The target is diadenosine hexaphosphate hydrolase from Streptococcus pluranimalium.

Target sequence: MKSHEIGDTEYIFYNPEVRCATRGVVINEKDEVLILTYKKYAFSVLPGGGLEEGENPEEGFKREILEETGVDCKIIAALPTIIDKRSAENLIQYHYAFIARVSGDVDHQQLDDGEIADGVEVESLSFFQGMTKIFEQETATFQQACLSKRDCFIMKESLLYLFSDKLK

Starting minibinder sequence: MTKAKFEVLAVFSEDKVFFLPGLVADGEFDGNKLTVTVEIEGKIYEAEAKFLIDEEYVAIIEDPDNGNKQFVFLEEIKQ

Here is the predicted structure of the unmutated complex.
């Protein structure tokens, strides 16, 4: 199994808090990628979020996509897990990453109170535009820089999976 | 300033991914700033590259003739 580490990768943790989250590239019928923008921060991310109790990563991803974007999706691949190590918070966060296609519109977004307060909006962008937005955006904090790296890596991996023309 | 070599893993334009096996880019670290130089189809590009993850870096190069941008995905070649 392949995984990648970001953050404080050399730190030795003692009894850290562990969180599990999902993240991914969701592609519509026009081959556009769904991107979330937090208007309050002028900051964009791939859709996803924390797992709930009893969820496996695929269940959590589909739930988060429906809640954040209002669409159903079908997962077509898993990408390498990204492990974010935060020594200051004594926290290790696992990001399970996916590629998925939109399979239908089901309902409106069901954003939580924090997302509403932060002005979360969904955009459908070409893959190039979406990756450019995340790659070139300003990162004011270490956390924002880590999130941009995480999502750029996920997009790069999904790009190579989707467009490499792996014949056979 | 420290010099390094990078394998070009792929180049991505808006509609295509190109794999250029054996293509090597030259890099120069000035502190945390990495500048890469790569020749693709007879054109030489110079761009700042950003660290992504592990030994991987990413840069955006711009065609000087038409302004088109491309992502270049790079992996540092260990000496």
């Amino acid at each position: 199994m392949k995984s990648h580490e970001i953050g404080d990768t050399e730190y030795i943790f003692y009894n850290p808090e562990v969180r599990c989250a999902t993240r991914g590239v969701v592609i519509n019928e026009k081959d556009e990628v769904l991107i979330l923008t937090y208007k309050k921060y002028a900051f964009s991310v791939l859709p996803g979020g924390g797992l709930e109790e009893g969820e496996n990563p695929e269940e959590g991803f589909k739930r988060e996509i429906l809640e954040e974007t209002g669409v159903d999706c079908k997962i077509i691949a898993a990408l390498p897990t990204i492990i974010d190590k935060r020594s200051a918070e004594n926290l290790i966060q696992y990001h399970y990453a996916f590629i998925a296609r939109v399979s239908g519109d089901v309902d409106h977004q069901q954003l939580d109170d924090g997302e509403i307060a932060d002005g979360v909006e969904v955009e459908s962008l070409s893959f190039f535009q979406g990756m450019t937005k995340i790659f070139e955006q300003e990162t004011a904090t270490f956390q924002q820089a880590c999130l941009s790296k995480r999502d750029c890596f996920i997009m790069k991996e999904s790009l190579l999976y989707l467009f490499s023309d792996k014949l056979k | 300033m420290t010099k390094a070599k990078f394998e070009v893993l792929a180049v991505f334009s808006e509609d295509k991914v190109f794999f250029l096996p054996g293509l090597v880019a030259d890099g120069e670290f000035d502190g945390n700033k990495l500048t890469v130089t790569v020749e693709i189809e007879g054109k030489i590009y110079e761009a700042e590259a950003k660290f992504l993850i592990d030994e991987e870096y990413v840069a955006i190069i711009e065609d000087p003739d038409n302004g088109n941008k491309q992502f270049v995905f790079l992996e540092e070649i260990k000496q």

All structures and binding effects described here were predicted from computer models, and none was measured.

The first step combined F12L and N66T in the binder. F12, on the first strand, lay against target F127, F128 and L159, while the loop residue N66 had no lasting target contact. Predicted binding was stronger, and this became the working design. L12 kept those partners and added target M131, whereas T66 remained uninvolved. Leucine may fit this hydrophobic patch better than a rigid ring, though neither substitution was tried alone.

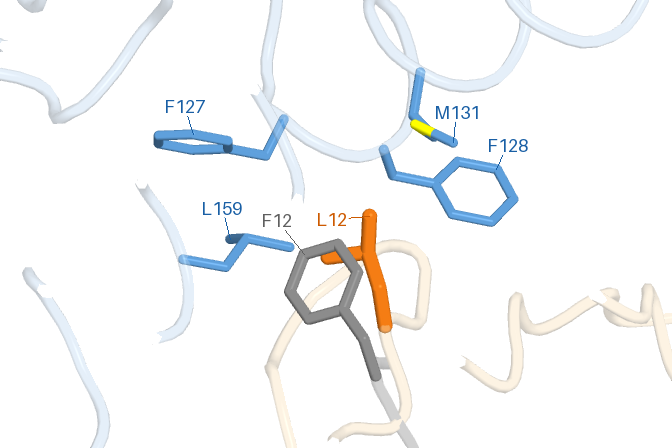
Binder F12L beside target F127, F128, M131 and L159, with the old side chain gray, the new one orange and target residues blue. Only one of the repeated predictions is pictured each time, with dashes for its possible hydrogen bonds; the text follows the consensus of the predictions, so the two can differ.

Next came S13D and I53A. Binder S13 grazed target F128, and I53, on the fifth strand, rested against target H4, I6 and F153. The pair scored below the working design and was dropped. D13 stayed peripheral, but A53 kept only F153, suggesting that alanine was too short to reach the target's N-terminal loop.

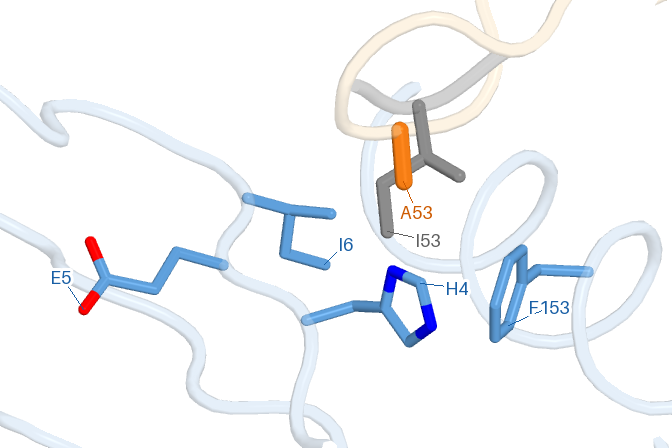
Binder I53A with target H4, E5, I6 and F153.

I53R changed the same isoleucine, this time alongside V58W, which replaced a sixth-strand valine touching target F135. Predicted binding was much weaker. R53 lost target I6, W58 still met F135, and binder K50 and L52 lost their contacts with target F135 and K149, respectively. A charge in a largely nonpolar site or crowding by tryptophan could each have been responsible.

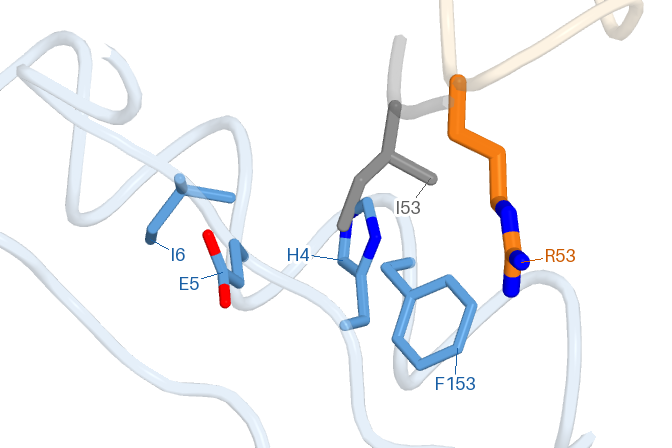
Binder I53R with target H4, E5, I6 and F153.

F51L altered a binder residue that only brushed target K149. The predicted effect was neutral, so the working design stood. L51 was equally marginal, implying that the ring had contributed little.

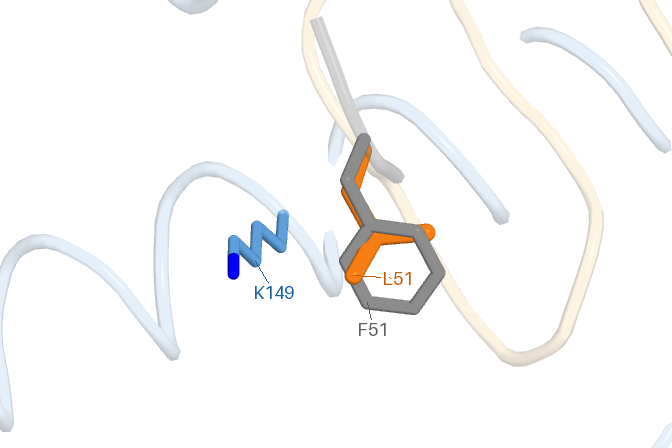
Binder F51L near target K149.

I53V shortened the binder isoleucine lying against target H4, I6 and F153. It scored level with the working design and was not adopted. Valine held all of these partners, so a slightly smaller branched hydrophobe appeared sufficient.

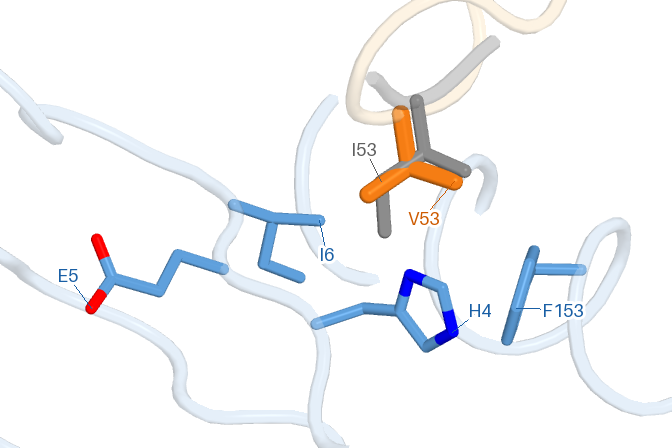
Binder I53V with target H4, E5, I6 and F153.

The following step paired E14A with K69W. Binder E14 leaned on target F128 from a loop, and K69, on the seventh strand, skimmed target F128 and E136. The variant was a far poorer predicted binder and was discarded. It could not be placed reliably on the target, so there were no trustworthy contacts to explain the loss.

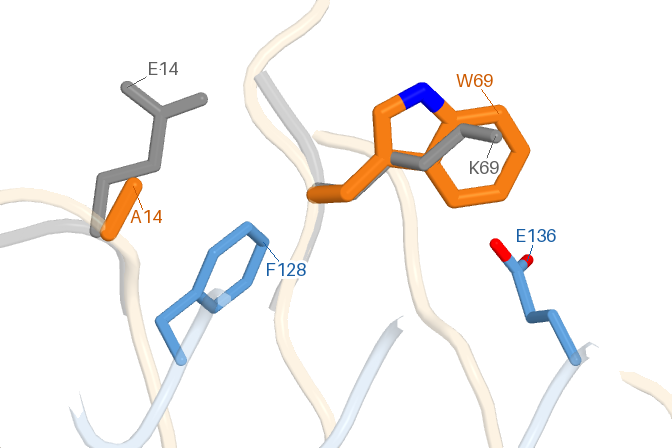
Binder K69W and E14A, laid onto the earlier design's pose, with target F128 and E136.

E14Y changed that same neighbor of target F128, while L52F replaced a fifth-strand leucine touching target K149 and F153. Together they were predicted to destabilize the complex. Y14 stayed on F128, and F52 met target C152, F153 and K156 while its backbone hydrogen-bonded to K149. However, binder K50 lost target F135 and binder F73 lost target L159, so the added bulk may have disturbed neighboring packing.

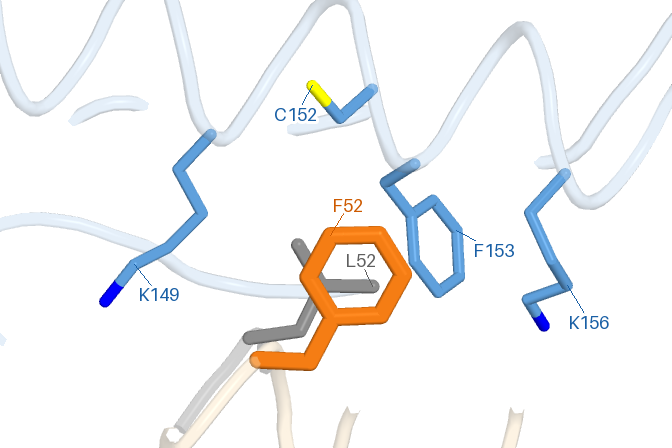
Binder L52F among target K149, C152, F153 and K156.

L9R and L52M followed, at a binder leucine on the fringe of target K156 and L160 and at the one against target K149 and F153. Predicted binding was essentially unchanged, and neither was kept. R9 put a positive charge near K156, while M52 exchanged K149 for target C152. Either both were tolerated or their effects canceled.

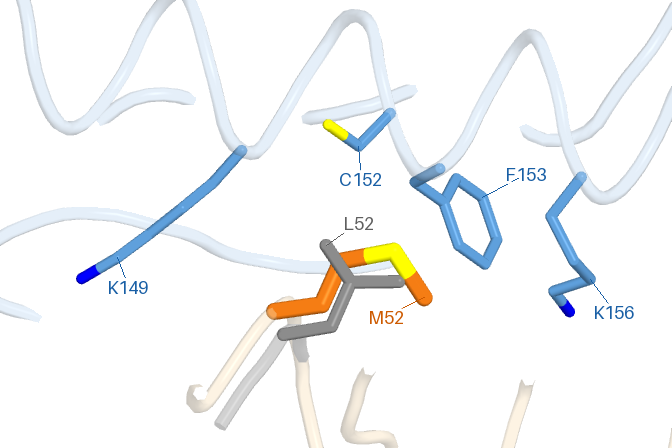
Binder L52M among target K149, C152, F153 and K156.

L12Q was tried with I60V. Binder L12 sat among target F127, F128, M131 and L159, and I60, on the sixth strand, touched target F135 and E136. The predicted effect was negative. Q12 kept the same neighbors, V60 lost E136, and binder V17 and F19 came away from target F163. Placing a polar amide among nonpolar side chains was a plausible cost, though the shorter valine may have contributed.

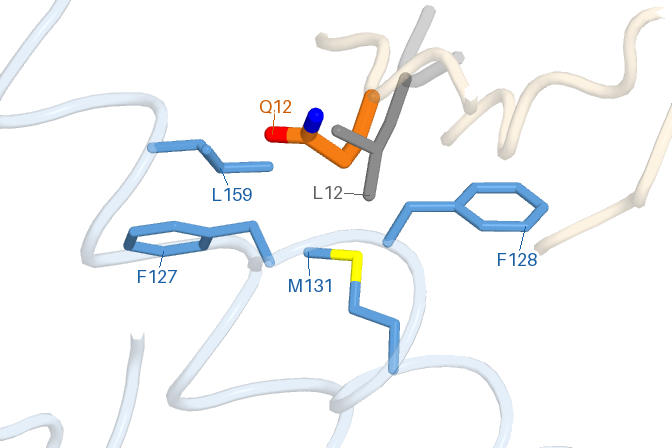
Binder L12Q beside target F127, F128, M131 and L159.

Another step joined L9I, at the edge of target K156 and L160, with E56A. Binder E56 formed a salt bridge with target K156 but also lay near the like-charged E157. The variant scored about the same and was set aside. I9 settled against L160, A56 touched target F153, and binder E75 took over both the bridge to K156 and the proximity to E157. That exchange may have masked the loss of E56.

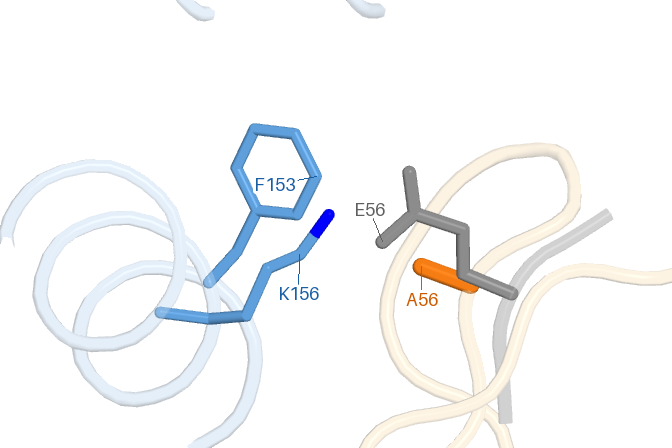
Binder E56A with target F153 and K156.

L52I, made alone, rearranged the binder side chain touching target K149 and F153. It was predicted to stabilize the complex and joined F12L and N66T in the working design. I52 additionally reached target F135 and C152, while binder L9, I53 and D54 gained contacts with target K156, E5 and K2, respectively. Side chains branched at the beta carbon favor strands, so isoleucine may have helped this strand seat against the target.

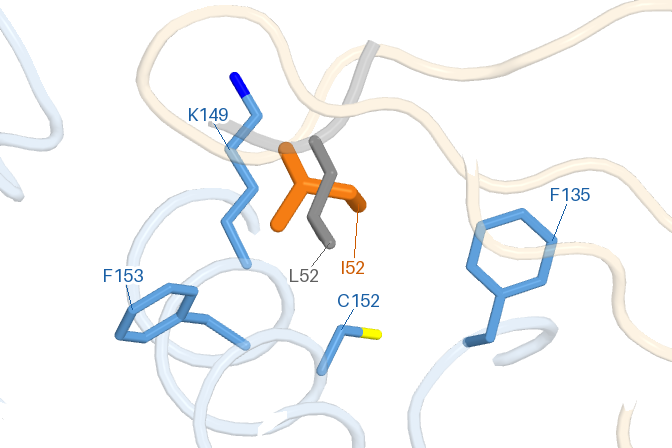
Binder L52I among target F135, K149, C152 and F153.

K69W was then combined with F71I. Binder K69 lay at the margin of target F128 and E136, whereas F71, on the same strand, nestled among target F128, M131, T132 and F135. The pair scored far below the working design. The binder shifted, bringing I71 to target K156, L159 and L160, and W69 to K166 and L167. Losing the ring may have removed an anchor, but K69W had now appeared in two heavy losses and was also suspect.

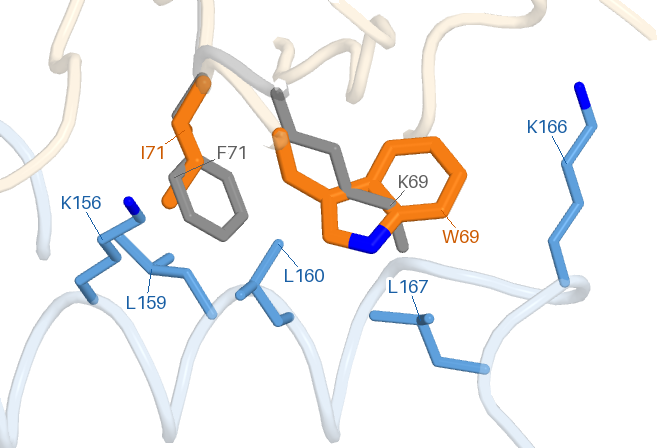
Binder F71I and K69W, with the old binder laid onto the new pose, near target K156, L159, L160, K166 and L167.

F19Y and I52A came next. The binder's loop residue F19 covered target L160, F163 and S164, and I52 touched target F135, K149, C152 and F153. The predicted effect was strongly negative. Y19 left its patch for target L167, and A52 had only a backbone hydrogen bond to K149. Nonpolar packing was lost at both sites, and either loss could have driven the decline.

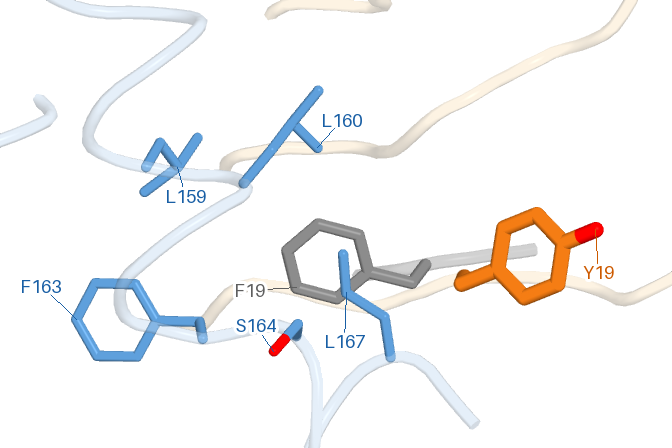
Binder F19Y with target L159, L160, F163, S164 and L167.

F51D and I53M flanked binder position 52. F51 hardly reached target K149, while I53 now met target H4, E5, I6, I82 and F153. Predicted binding held steady, and the working design was retained. D51 formed a salt bridge with K149, and M53 kept every partner except E5. The bridge brought no evident gain, perhaps because exposed charges are already well solvated.

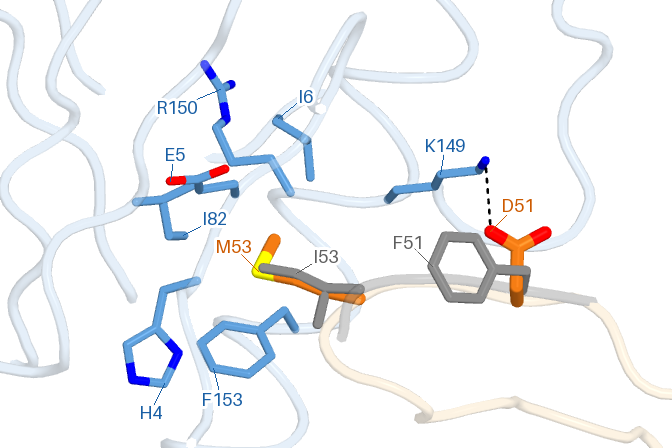
Binder I53M and F51D with target H4, E5, I6, I82, K149, R150 and F153.

L9P replaced the binder's first-strand leucine, which now rested on target K156. The result was a poorer predicted binder and was rejected. P9 had no persistent target contact. Since arginine and isoleucine had appeared here without net harm, the likelier problem was proline's backbone, which lacks an amide hydrogen and suits strands poorly.

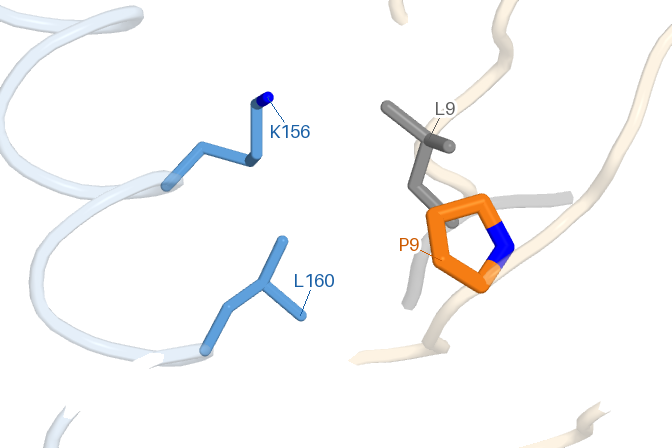
Binder L9P near target K156 and L160.

L9I revisited that neighbor of target K156, together with K69R at the rim of target F128 and E136. The predicted effect was negligible, and neither was carried forward. I9 moved to target L160 and R69 made a salt bridge with E136. Once more, an added peripheral ion pair came with no net benefit.

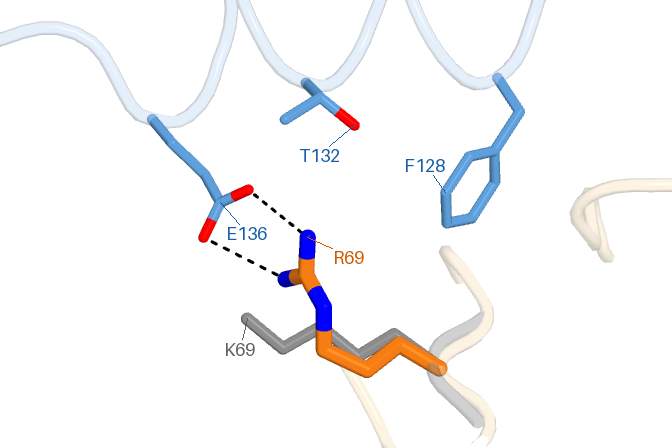
Binder K69R with target F128, T132 and E136.

I52V trimmed the binder residue contacting target F135, K149, C152 and F153. It scored on a par with the working design, which kept isoleucine. V52 retained only K149, so the contacts did not explain the tie. The result suggested that beta branching, shared by valine and isoleucine, mattered more than reach.

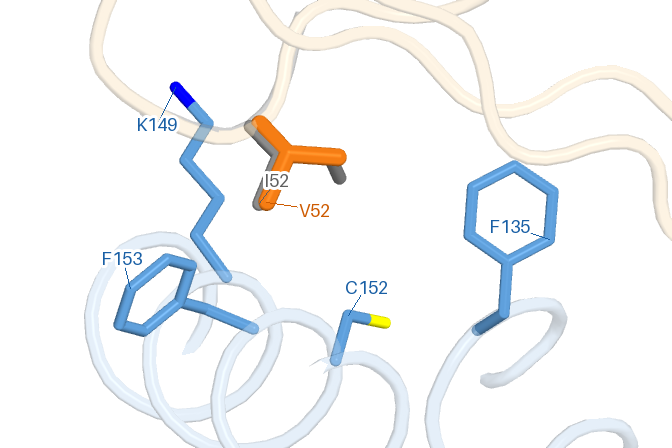
Binder I52V among target F135, K149, C152 and F153.

F71Y added a hydroxyl to the binder ring lying among target F128, M131, T132 and F135. Predicted binding was neither stronger nor weaker, and phenylalanine stayed. Y71 preserved most of the packing and hydrogen-bonded to target T132 and E136. Those bonds may only have repaid the cost of taking the hydroxyl out of water.

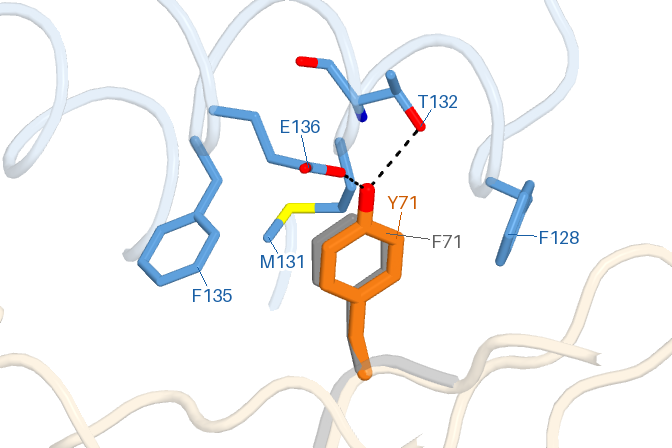
Binder F71Y with target F128, M131, T132, F135 and E136.

The best design overall carried F12L, N66T and L52I. It had a confidently modeled interface and was a far better predicted binder than the starting design.

Final sequence: MTKAKFEVLAVLSEDKVFFLPGLVADGEFDGNKLTVTVEIEGKIYEAEAKFIIDEEYVAIIEDPDTGNKQFVFLEEIKQ

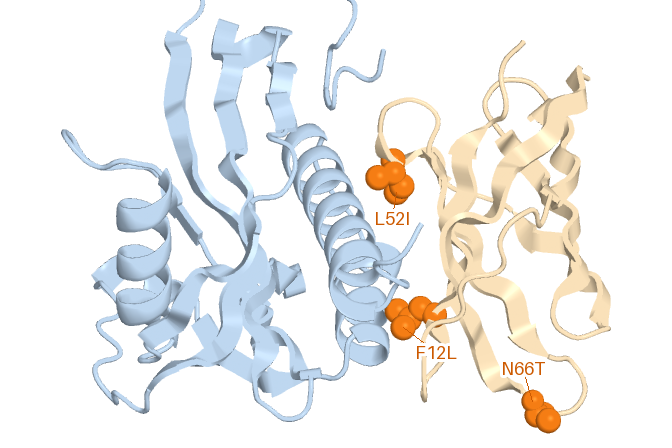
The final complex, with the target pale blue, the binder pale orange and side chains that differ from the start as orange spheres.

The predictions favored a binder that laid nonpolar strand residues across the target's helical face. Leucine suited binder position 12, against target F127, F128, M131 and L159, and either phenylalanine or tyrosine served at 71, between target F128 and F135. Position 52, near target K149 and F153, did best with isoleucine or valine, and L52I was the only gain traced to a single substitution. Position 53 accepted isoleucine, valine or methionine, all of which reached target H4, I6 and F153. Binder F19, V58 and I60 extended the nonpolar surface, though they were never varied alone. Binder F73, against target M131, K156 and L159, and D54, hydrogen-bonded to target S3 and H4, went untested.

Extra salt bridges from binder positions 51 and 69, and hydrogen bonds from 71, brought no predicted gain. The clearest thing to avoid was proline at binder position 9. Evidence from paired substitutions also argued against glutamine at 12, tyrosine at 19, alanine or phenylalanine at 52, alanine or arginine at 53, tryptophan at 58 or 69, and loss of the ring at 71.